Engineer: The site is a largely helical face of a TIR domain-containing protein from Vitis vinifera, where nonpolar side chains lie among acids and lysines. How does an antibody Fv cover the greasy parts without leaving those charges stripped of water and partners?

The target is: MDDQLRRGQEISPALVKAIEESRFSVIVFSKNYASSTWCLEELVKIIDCTMAMGHAALPVFYNMDPSHVRKQTGSFAQAFAKHEEVYKEQMEKVIKWRVALTEAANISGWDSRARHGVTMPRYPWTDGPEYITQCPI

The starting Fv is: VH: QVQLKESGPGLVAPSQSLSITCTVSGFSLLSSTVHWVRQPPGKGLEWLGVIPFSGSTYYNSALMSRLSINRDNSKSQVFLKLNSLQTDDTAIYYCARERLSGPNRIDYWGQGTLVTVSA VL: DIQMTQSPASLSASVGETVTITCRASENVYSNVAWYQHKQGKSPQLLVYNADSLDEGVPSRFSGSGSGTQFSLKINSLQPEDFGSYYCQHSFKLPRTFGGGTKLEIK

Modelled complex:
Amino acid sequence: MDDQLRRGQEISPALVKAIEESRFSVIVFSKNYASSTWCLEELVKIIDCTMAMGHAALPVFYNMDPSHVRKQTGSFAQAFAKHEEVYKEQMEKVIKWRVALTEAANISGWDSRARHGVTMPRYPWTDGPEYITQCPI
Amino acid sequence: QVQLKESGPGLVAPSQSLSITCTVSGFSLLSSTVHWVRQPPGKGLEWLGVIPFSGSTYYNSALMSRLSINRDNSKSQVFLKLNSLQTDDTAIYYCARERLSGPNRIDYWGQGTLVTVSA
Amino acid sequence: DIQMTQSPASLSASVGETVTITCRASENVYSNVAWYQHKQGKSPQLLVYNADSLDEGVPSRFSGSGSGTQFSLKINSLQPEDFGSYYCQHSFKLPRTFGGGTKLEIK
């Protein structure tokens, strides 16, 4: 079964509301993140909320070089090669996914590989309720 | 050199529709957020709506039944449409860019276009 | 919707004076407030974002402060080019409402 059956899955209105009512969204990037178009659509909505509503986002890079997320290399390169073939008549969708990944990786975050004792950054605008990504590791 | 420029009809009759085109340069609509704001004569600024990089649209609730925002990324254009015009829709209309990264701020504005709704 | 109550509505001051404009949000917006300057016949210009961060190129005589529901814009040692209208805006949620504005006039 290929990505066409997963293509176009929309984030539920309840999930959109949860993101919009938070102040702070936690995103966990792992090796297989970019293979899920639903996870990429969740990310697009999280980044929309940081743009439209001043929400903060905290990316966590789980066993993953942030540059691979920012540049869509490594395992992300393979995922995007497939997306570009599957969605070649809808390339704006793929571009939006790449923009969302790049912007998320540009945010100061927590890299689990980098070092023992890496602490979460303090965000002066992140007091308030949090949203945690529904995407599995 | 980020630039935005509004182009509108100038004078429109009540009950008709208003269409304004915002043409942008120096940045991509796929990596930025565009807002629409208006200022009626003698009054303050009123936020109308926004189209983020994703192309989703969000509107001022007081206007959302009459207002639509669309874009054409290949032409670097954002469109505002306001239906069922009333005379109190007379205003200077602005489009403005918000940076995708960092704390939210609208940093570049078009010069504005005056639209007068008059019988 | 979050209301932004801005005061005063108008203010007269002389060159060299220091003025303060305030803005109150009807609910907690944390630090998600920006300040804009709008002169007649020109486009609005960003001064301050995130409550207290000065935009690039804005003179240091401008400063913002506040969090939660109370916010201020302070202009030290007014210059002739500072006269015009000033607006606060929150960006905490939609709609992104503006304050009613403060018209700063020469005394």

Analyst: Every structure and outcome here is computed, and none is confirmed by experiment. H: and L: mark the binder's heavy and light chains, each numbered sequentially, and target residues have no prefix.

Engineer: H:Leu100 in CDR-H3 rests against Met51 and Glu103, while L:Asn32 in CDR-L1 grazes Arg23, Met53 and Gly54. Up, down or flat: where do H:L100Q and L:N32G together send binding?

Analyst: Flat, by prediction, so the starting design stays. The glutamine keeps Met51 but loses Glu103, and the glycine has no lasting contact. Glutamine's methylenes may stand in for part of the leucine.

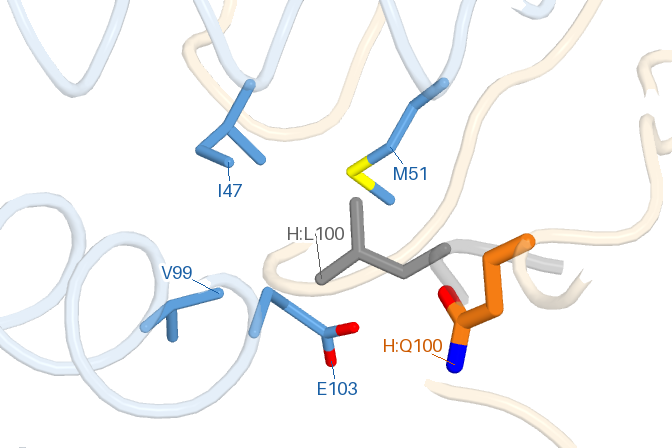
H:L100Q beside Ile47, Met51, Val99 and Glu103, with the old side chain gray, the new one orange and target residues blue. Throughout, dashed lines are the polar contacts of just the one model drawn; the text counts only contacts that most of the models share.

Engineer: In CDR-H2, H:Phe53 lies against Val44, Ile47, Asp48, Lys96, Val99 and Ala100, and H:Ser54 hydrogen-bonds to Asp48 and, through its backbone, Lys96. L:Arg96 in CDR-L3 touches Ala52 and bonds to its backbone. H:F53W, H:S54D and L:R96H: good idea or bad for binding?

Analyst: Predicted binding drops sharply, and the mutant is discarded. No reliable pose emerges. Tryptophan may be too bulky, aspartate may repel Asp48, and histidine may fall short of Ala52, but the effects cannot be separated.

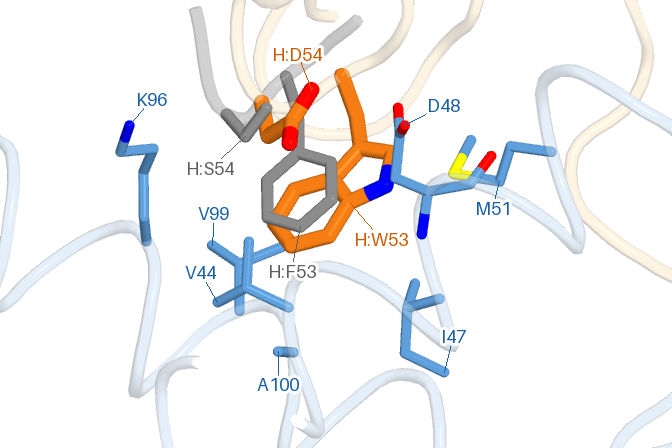
H:F53W and H:S54D, with target residues including Ile47, Asp48, Lys96 and Val99.

Engineer: H:Pro103 in CDR-H3 has no persistent contact with the target. Does H:P103Y leave binding intact?

Analyst: Yes, and it is predicted to improve it, making this the running best. The tyrosine finds no steady partner either, but H:Ser101 gains a hydrogen bond to Glu103, and L:Phe92 a backbone-to-backbone bond with Gly54. The benefit seems indirect, perhaps from a change in loop shape.

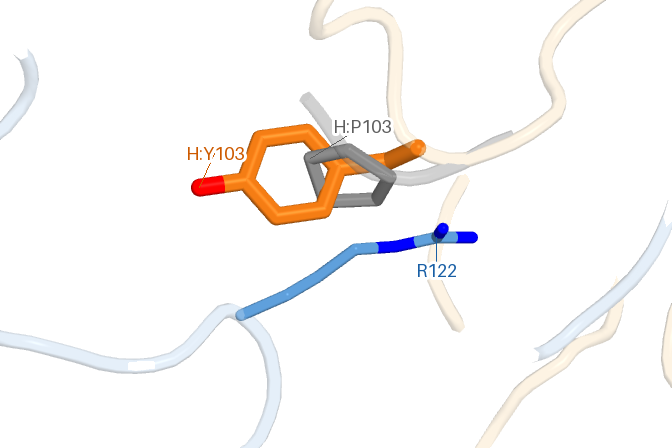
H:P103Y shown with Arg122.

Engineer: H:Phe53 now touches Met51 as well as its earlier partners. Is the H:F53T mutant a stronger binder than the running best, or a weaker one?

Analyst: A far weaker one in the prediction, so phenylalanine stays. The complex cannot be placed with confidence. A small, polar threonine probably cannot span the nonpolar patch that the ring covers.

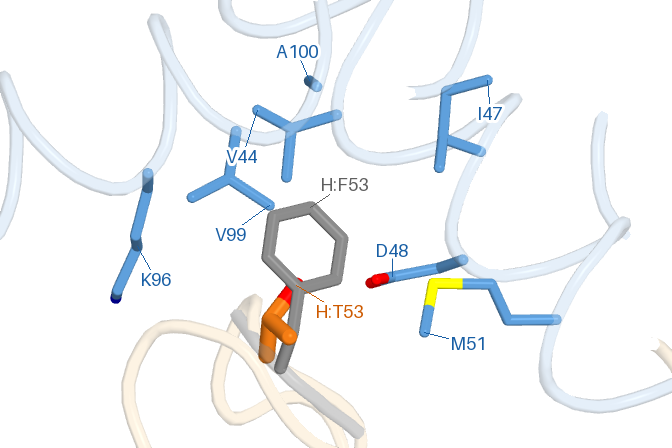
H:F53T amid Val44, Ile47, Asp48, Met51, Lys96, Val99 and Ala100.

Engineer: H:Pro52 in CDR-H2 leans on Asp48, and H:Gly102 in CDR-H3 has no stable contact. Is binding impaired by H:P52L with H:G102P?

Analyst: Not at all; modelled binding is enhanced, and both carry forward. Leucine keeps Asp48 and proline meets Arg113. The pose shifts, bringing H:Ser54 against Lys96, L:Phe92 against Gly54 and L:Lys93 against Met53. H:Phe53 loses Val44, and hydrogen bonds from H:Tyr58 to Lys45 and H:Asn104 to the Thr50 backbone disappear. Leucine may fill space better, or proline may stiffen its loop; neither is isolated here.

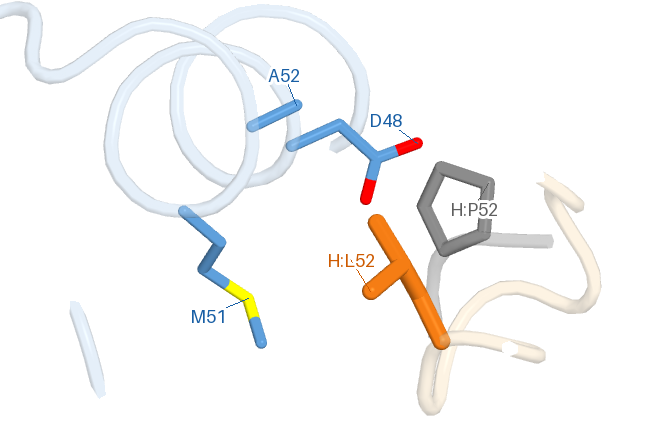
H:P52L beside Asp48, Met51 and Ala52.

Engineer: H:Ser101 in CDR-H3 hydrogen-bonds to Glu103 and Asn106. Does H:S101G move binding up or down, or leave it flat?

Analyst: Flat, as computed, and serine stays. Glycine bonds to both residues through its backbone, which suggests the hydroxyl is dispensable.

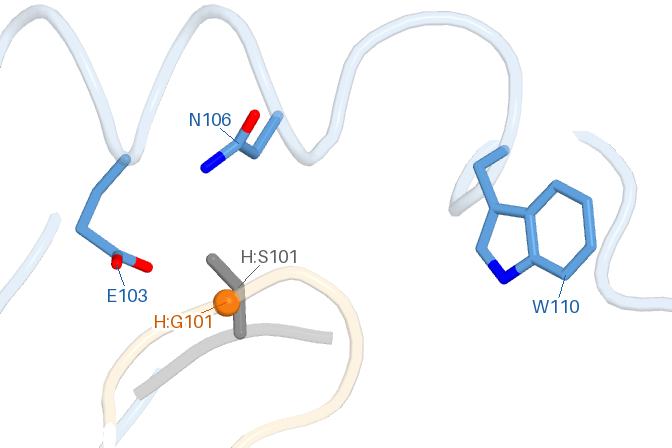
H:S101G with Glu103, Asn106 and Trp110.

Engineer: L:Ser53 in CDR-L2 makes no regular contact. Is L:S53N a good or bad idea for binding?

Analyst: Neither, really. Predicted binding holds steady, and the running best stands. The pose moves, but asparagine also finds no partner, probably because it sits too far away.

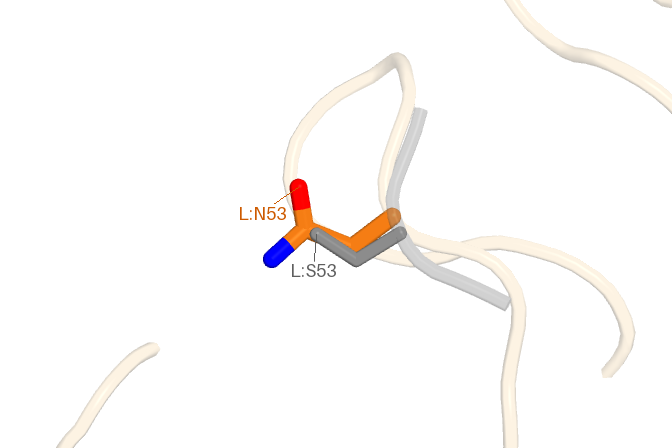
L:S53N, with no target residue near enough to draw.

Engineer: H:Pro102 sits against Arg113. Does binding survive H:P102I?

Analyst: Yes, essentially untouched in the prediction, and proline is retained. Isoleucine meets Ile107 in a shifted pose, while H:Ser101 loses its bond to Glu103. The changes may offset each other, and proline's rigidity does not appear essential.

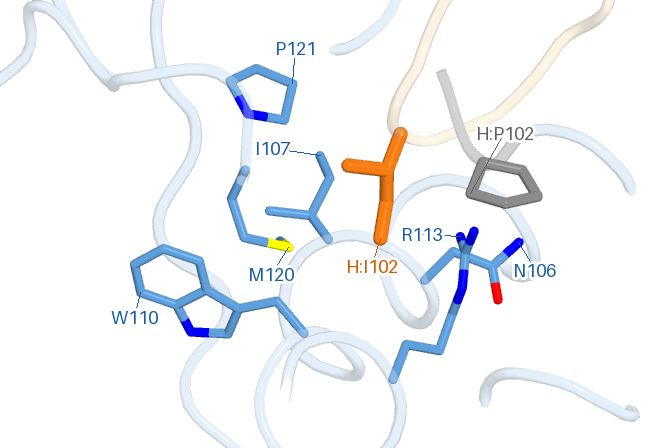
H:P102I with target residues including Ile107, Trp110 and Arg113.

Engineer: H:Leu52 contacts Asp48, H:Tyr103 brushes Trp110 and Arg113, and L:Tyr30 in CDR-L1 currently has no steady partner. Do H:L52A, H:Y103E and L:Y30R make a stronger binder or a weaker one?

Analyst: A weaker one, by prediction, so none is kept. Alanine hardly reaches Asp48, although glutamate meets Trp110 and arginine meets Tyr123. As the pose shifts, L:Phe92 trades Gly54 for Arg23, H:Ser54 stops resting on Lys96, and L:Lys93 leaves Met53. Lost bulk at H:52 could contribute, as could either new charge.

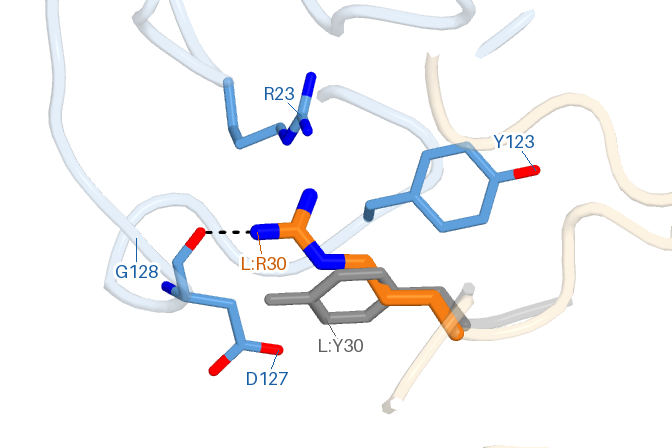
L:Y30R with Arg23, Tyr123, Asp127 and Gly128, the old binder overlaid on the new pose.

Engineer: H:Ser101 still bonds to Glu103 and Asn106. Does H:S101D impair binding?

Analyst: No, computed binding is preserved, and the running best is unchanged. Aspartate loses both bonds and only skims Glu103, and H:Ser54 loses its packing against Lys96. In possible compensation, H:Leu100 reaches Val99, while Arg115 gains a contact with L:Tyr30 and a bond to the H:Pro102 backbone.

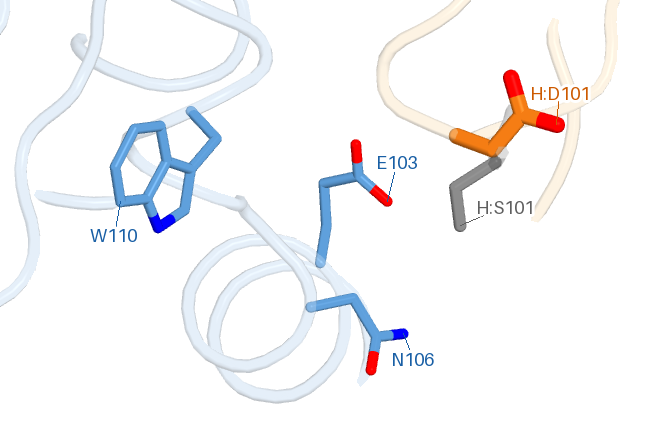
H:S101D near Glu103, Asn106 and Trp110.

Engineer: H:Ser31 in CDR-H1 just grazes Val99. Up, down or flat for H:S31T?

Analyst: Predicted binding is flat, so serine remains. Threonine settles against Val99, plausibly through its extra methyl, but H:Phe53 loses Ala100, which may cancel the gain.

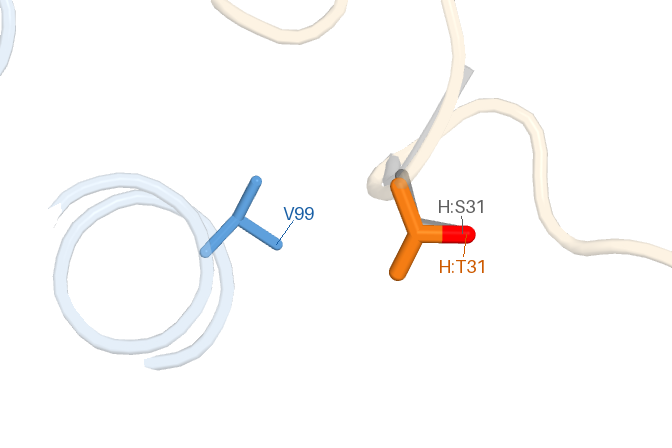
H:S31T next to Val99.

Engineer: Alongside that light touch from H:Ser31, H:Phe53 covers Ile47, Met51, Lys96, Val99 and Ala100, and H:Asn104 in CDR-H3 brushes Met51. Are H:S31A, H:F53R and H:N104R together good or bad for binding?

Analyst: Bad; expected binding drops, and they are set aside. In a shifted pose, alanine still grazes Val99, H:Arg104 contacts Met51 and bonds to the Thr50 backbone, and H:Leu100 loses Glu103. H:Arg53 forms a salt bridge with Glu103 but keeps only Val99 of the ring's partners. Uncovering that patch is a likely cost, consistent with H:F53T, though the other substitutions may contribute.

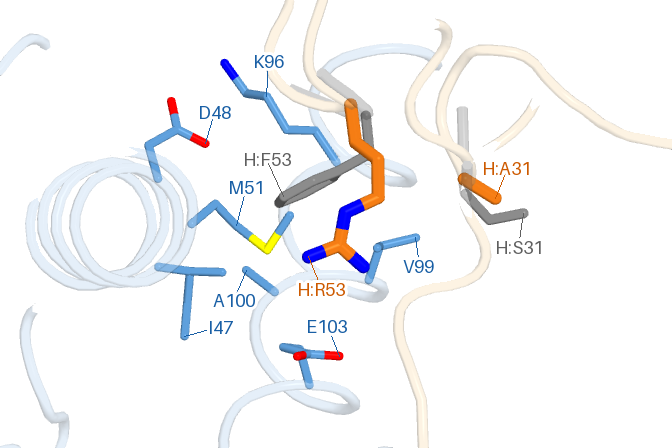
H:F53R and H:S31A, with target residues including Ile47, Met51, Val99 and Glu103.

Engineer: H:S101H replaces the serine that bonds to Glu103 and Asn106. Does it leave binding intact?

Analyst: Yes, modelled binding is essentially the same, and the substitution is not adopted. Histidine lies against Asn106 without either hydrogen bond, so those bonds seem replaceable.

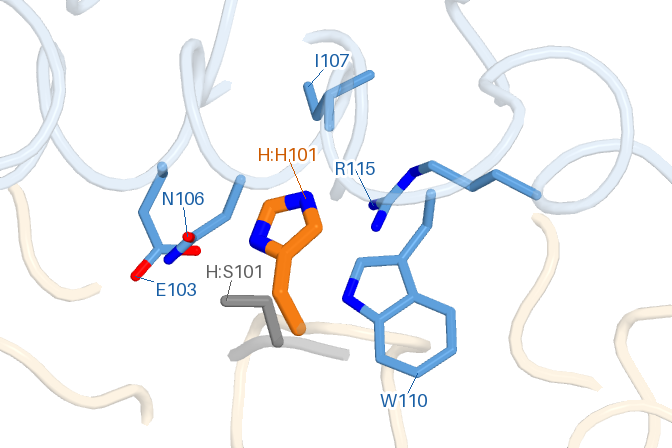
H:S101H among Glu103, Asn106, Ile107, Trp110 and Arg115.

Engineer: H:S101G with L:S53N changes that same bonded serine and the unengaged one in CDR-L2. Stronger than the running best, or weaker?

Analyst: Neither; it is predicted to bind equivalently and is not carried forward. The glycine backbone bonds to Glu103 alone, asparagine stays unengaged, and H:Leu52 picks up Met51. These substitutions, neutral separately, look neutral together too.

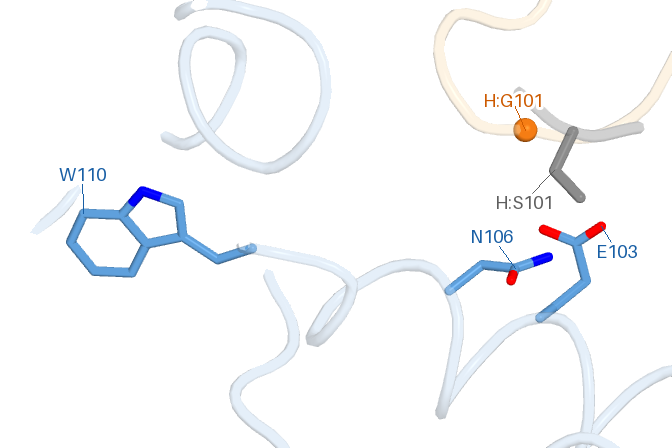
H:S101G alongside Glu103, Asn106 and Trp110.

Engineer: H:Leu52 rests on Asp48, H:Phe53 spans Ile47, Met51, Lys96, Val99 and Ala100, and H:Tyr103 just reaches Trp110 and Arg113. Is binding impaired by H:L52I, H:F53L and H:Y103F?

Analyst: Yes, predicted binding is impaired, so the running best stands. Isoleucine touches Asp48 and Met51, H:Leu53 meets only Val44, Lys96 and Val99, and H:Phe103 grazes Arg122. H:Thr33 settles against Met51 and H:Asn104 bonds to Arg122, but H:Ser56 loses its bond to Asp48 and H:Ser54 its packing against Lys96. Leucine probably covers the patch less fully than a flat ring does, though the loss cannot be assigned to one substitution.

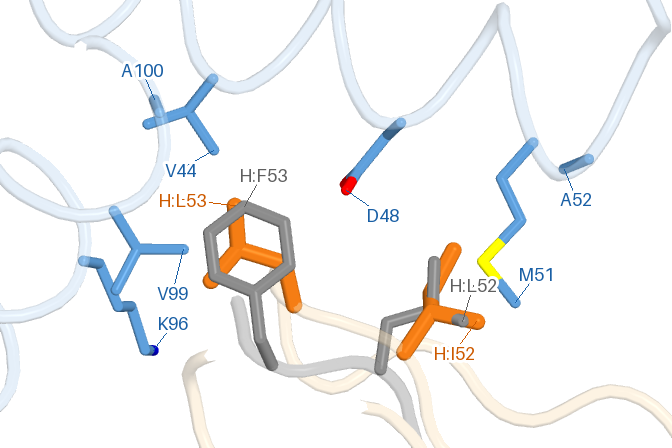
H:F53L and H:L52I, with target residues including Val44, Asp48, Met51, Lys96 and Val99.

Engineer: H:Thr33 in CDR-H1 skims Met51, H:Glu98 in CDR-H3 has no stable contact, and H:Ser101 bonds to Glu103 and Asn106. Up, down or flat: how do H:T33N, H:E98Q and H:S101G affect binding?

Analyst: Up, by prediction, and this becomes the running best. Asparagine still skims Met51, glutamine hydrogen-bonds to the Met51 backbone, and the glycine backbone bonds to Glu103. The pose shifts: H:Tyr58 bonds to Lys45 and meets Met53, L:Phe92 exchanges Gly54 for Arg23, and the packing of H:Ser54 against Lys96 and L:Lys93 against Met53 is lost.

Glutamine's amide can donate a hydrogen bond to a backbone carbonyl, as charged glutamate cannot. With H:S101G neutral alone, that is a plausible explanation, but no mutant separates H:E98Q from H:T33N.

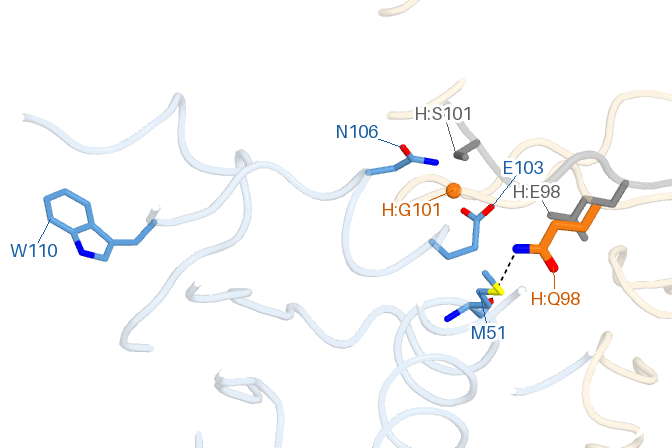
H:S101G and H:E98Q with Met51, Glu103, Asn106 and Trp110.

Engineer: Which design comes out best overall?

Analyst: That last mutant, which is predicted to bind far better than the starting Fv, with a confidently modelled interface. It carries H:T33N, H:P52L, H:E98Q, H:S101G, H:G102P and H:P103Y.

Its sequence is: VH: QVQLKESGPGLVAPSQSLSITCTVSGFSLLSSNVHWVRQPPGKGLEWLGVILFSGSTYYNSALMSRLSINRDNSKSQVFLKLNSLQTDDTAIYYCARQRLGPYNRIDYWGQGTLVTVSA VL: DIQMTQSPASLSASVGETVTITCRASENVYSNVAWYQHKQGKSPQLLVYNADSLDEGVPSRFSGSGSGTQFSLKINSLQPEDFGSYYCQHSFKLPRTFGGGTKLEIK

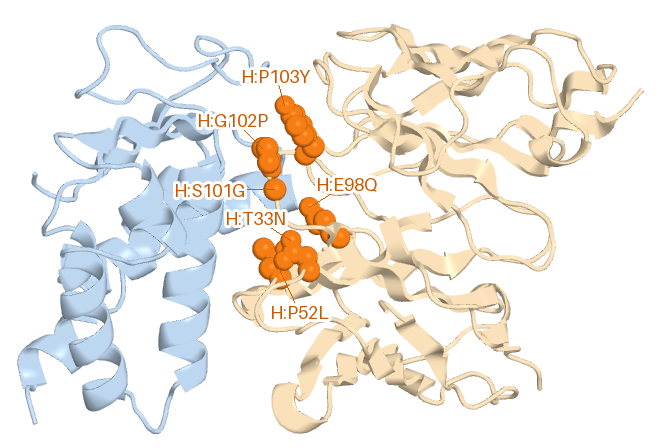
The whole final complex, with the target pale blue, the binder pale orange and side chains that differ from the start as orange spheres.

Engineer: So what does this target want from a binder?

Analyst: The predictions favor a nonpolar center ringed by hydrogen bonds. H:Phe53 covers Ile47, Met51, Lys96, Val99 and Ala100, supported by leucines at H:30, H:52, H:100 and L:94. Neutral polar groups meet the surrounding charges: H:Ser54 and H:Ser56 bond to Asp48, H:Tyr58 to Lys45, and H:Asn73 to Glu92. H:Gln98 and L:Arg96 bond to the Met51 backbone, while L:Tyr30, L:Asp52 and L:Phe92 engage Asp127, Arg122 and Arg23 respectively. Many of these contacts are untested by substitution.

In CDR-H3, the predictions prefer tyrosine to proline at H:103, accept proline or isoleucine at H:102, and tolerate serine, glycine, aspartate or histidine at H:101. They argue most against replacing H:Phe53, since every mutant that does so fares worse, although only threonine is tried alone. More tentatively, they discourage shrinking H:52 to alanine or placing an acid at H:54 beside Asp48, each seen only in combination with other substitutions.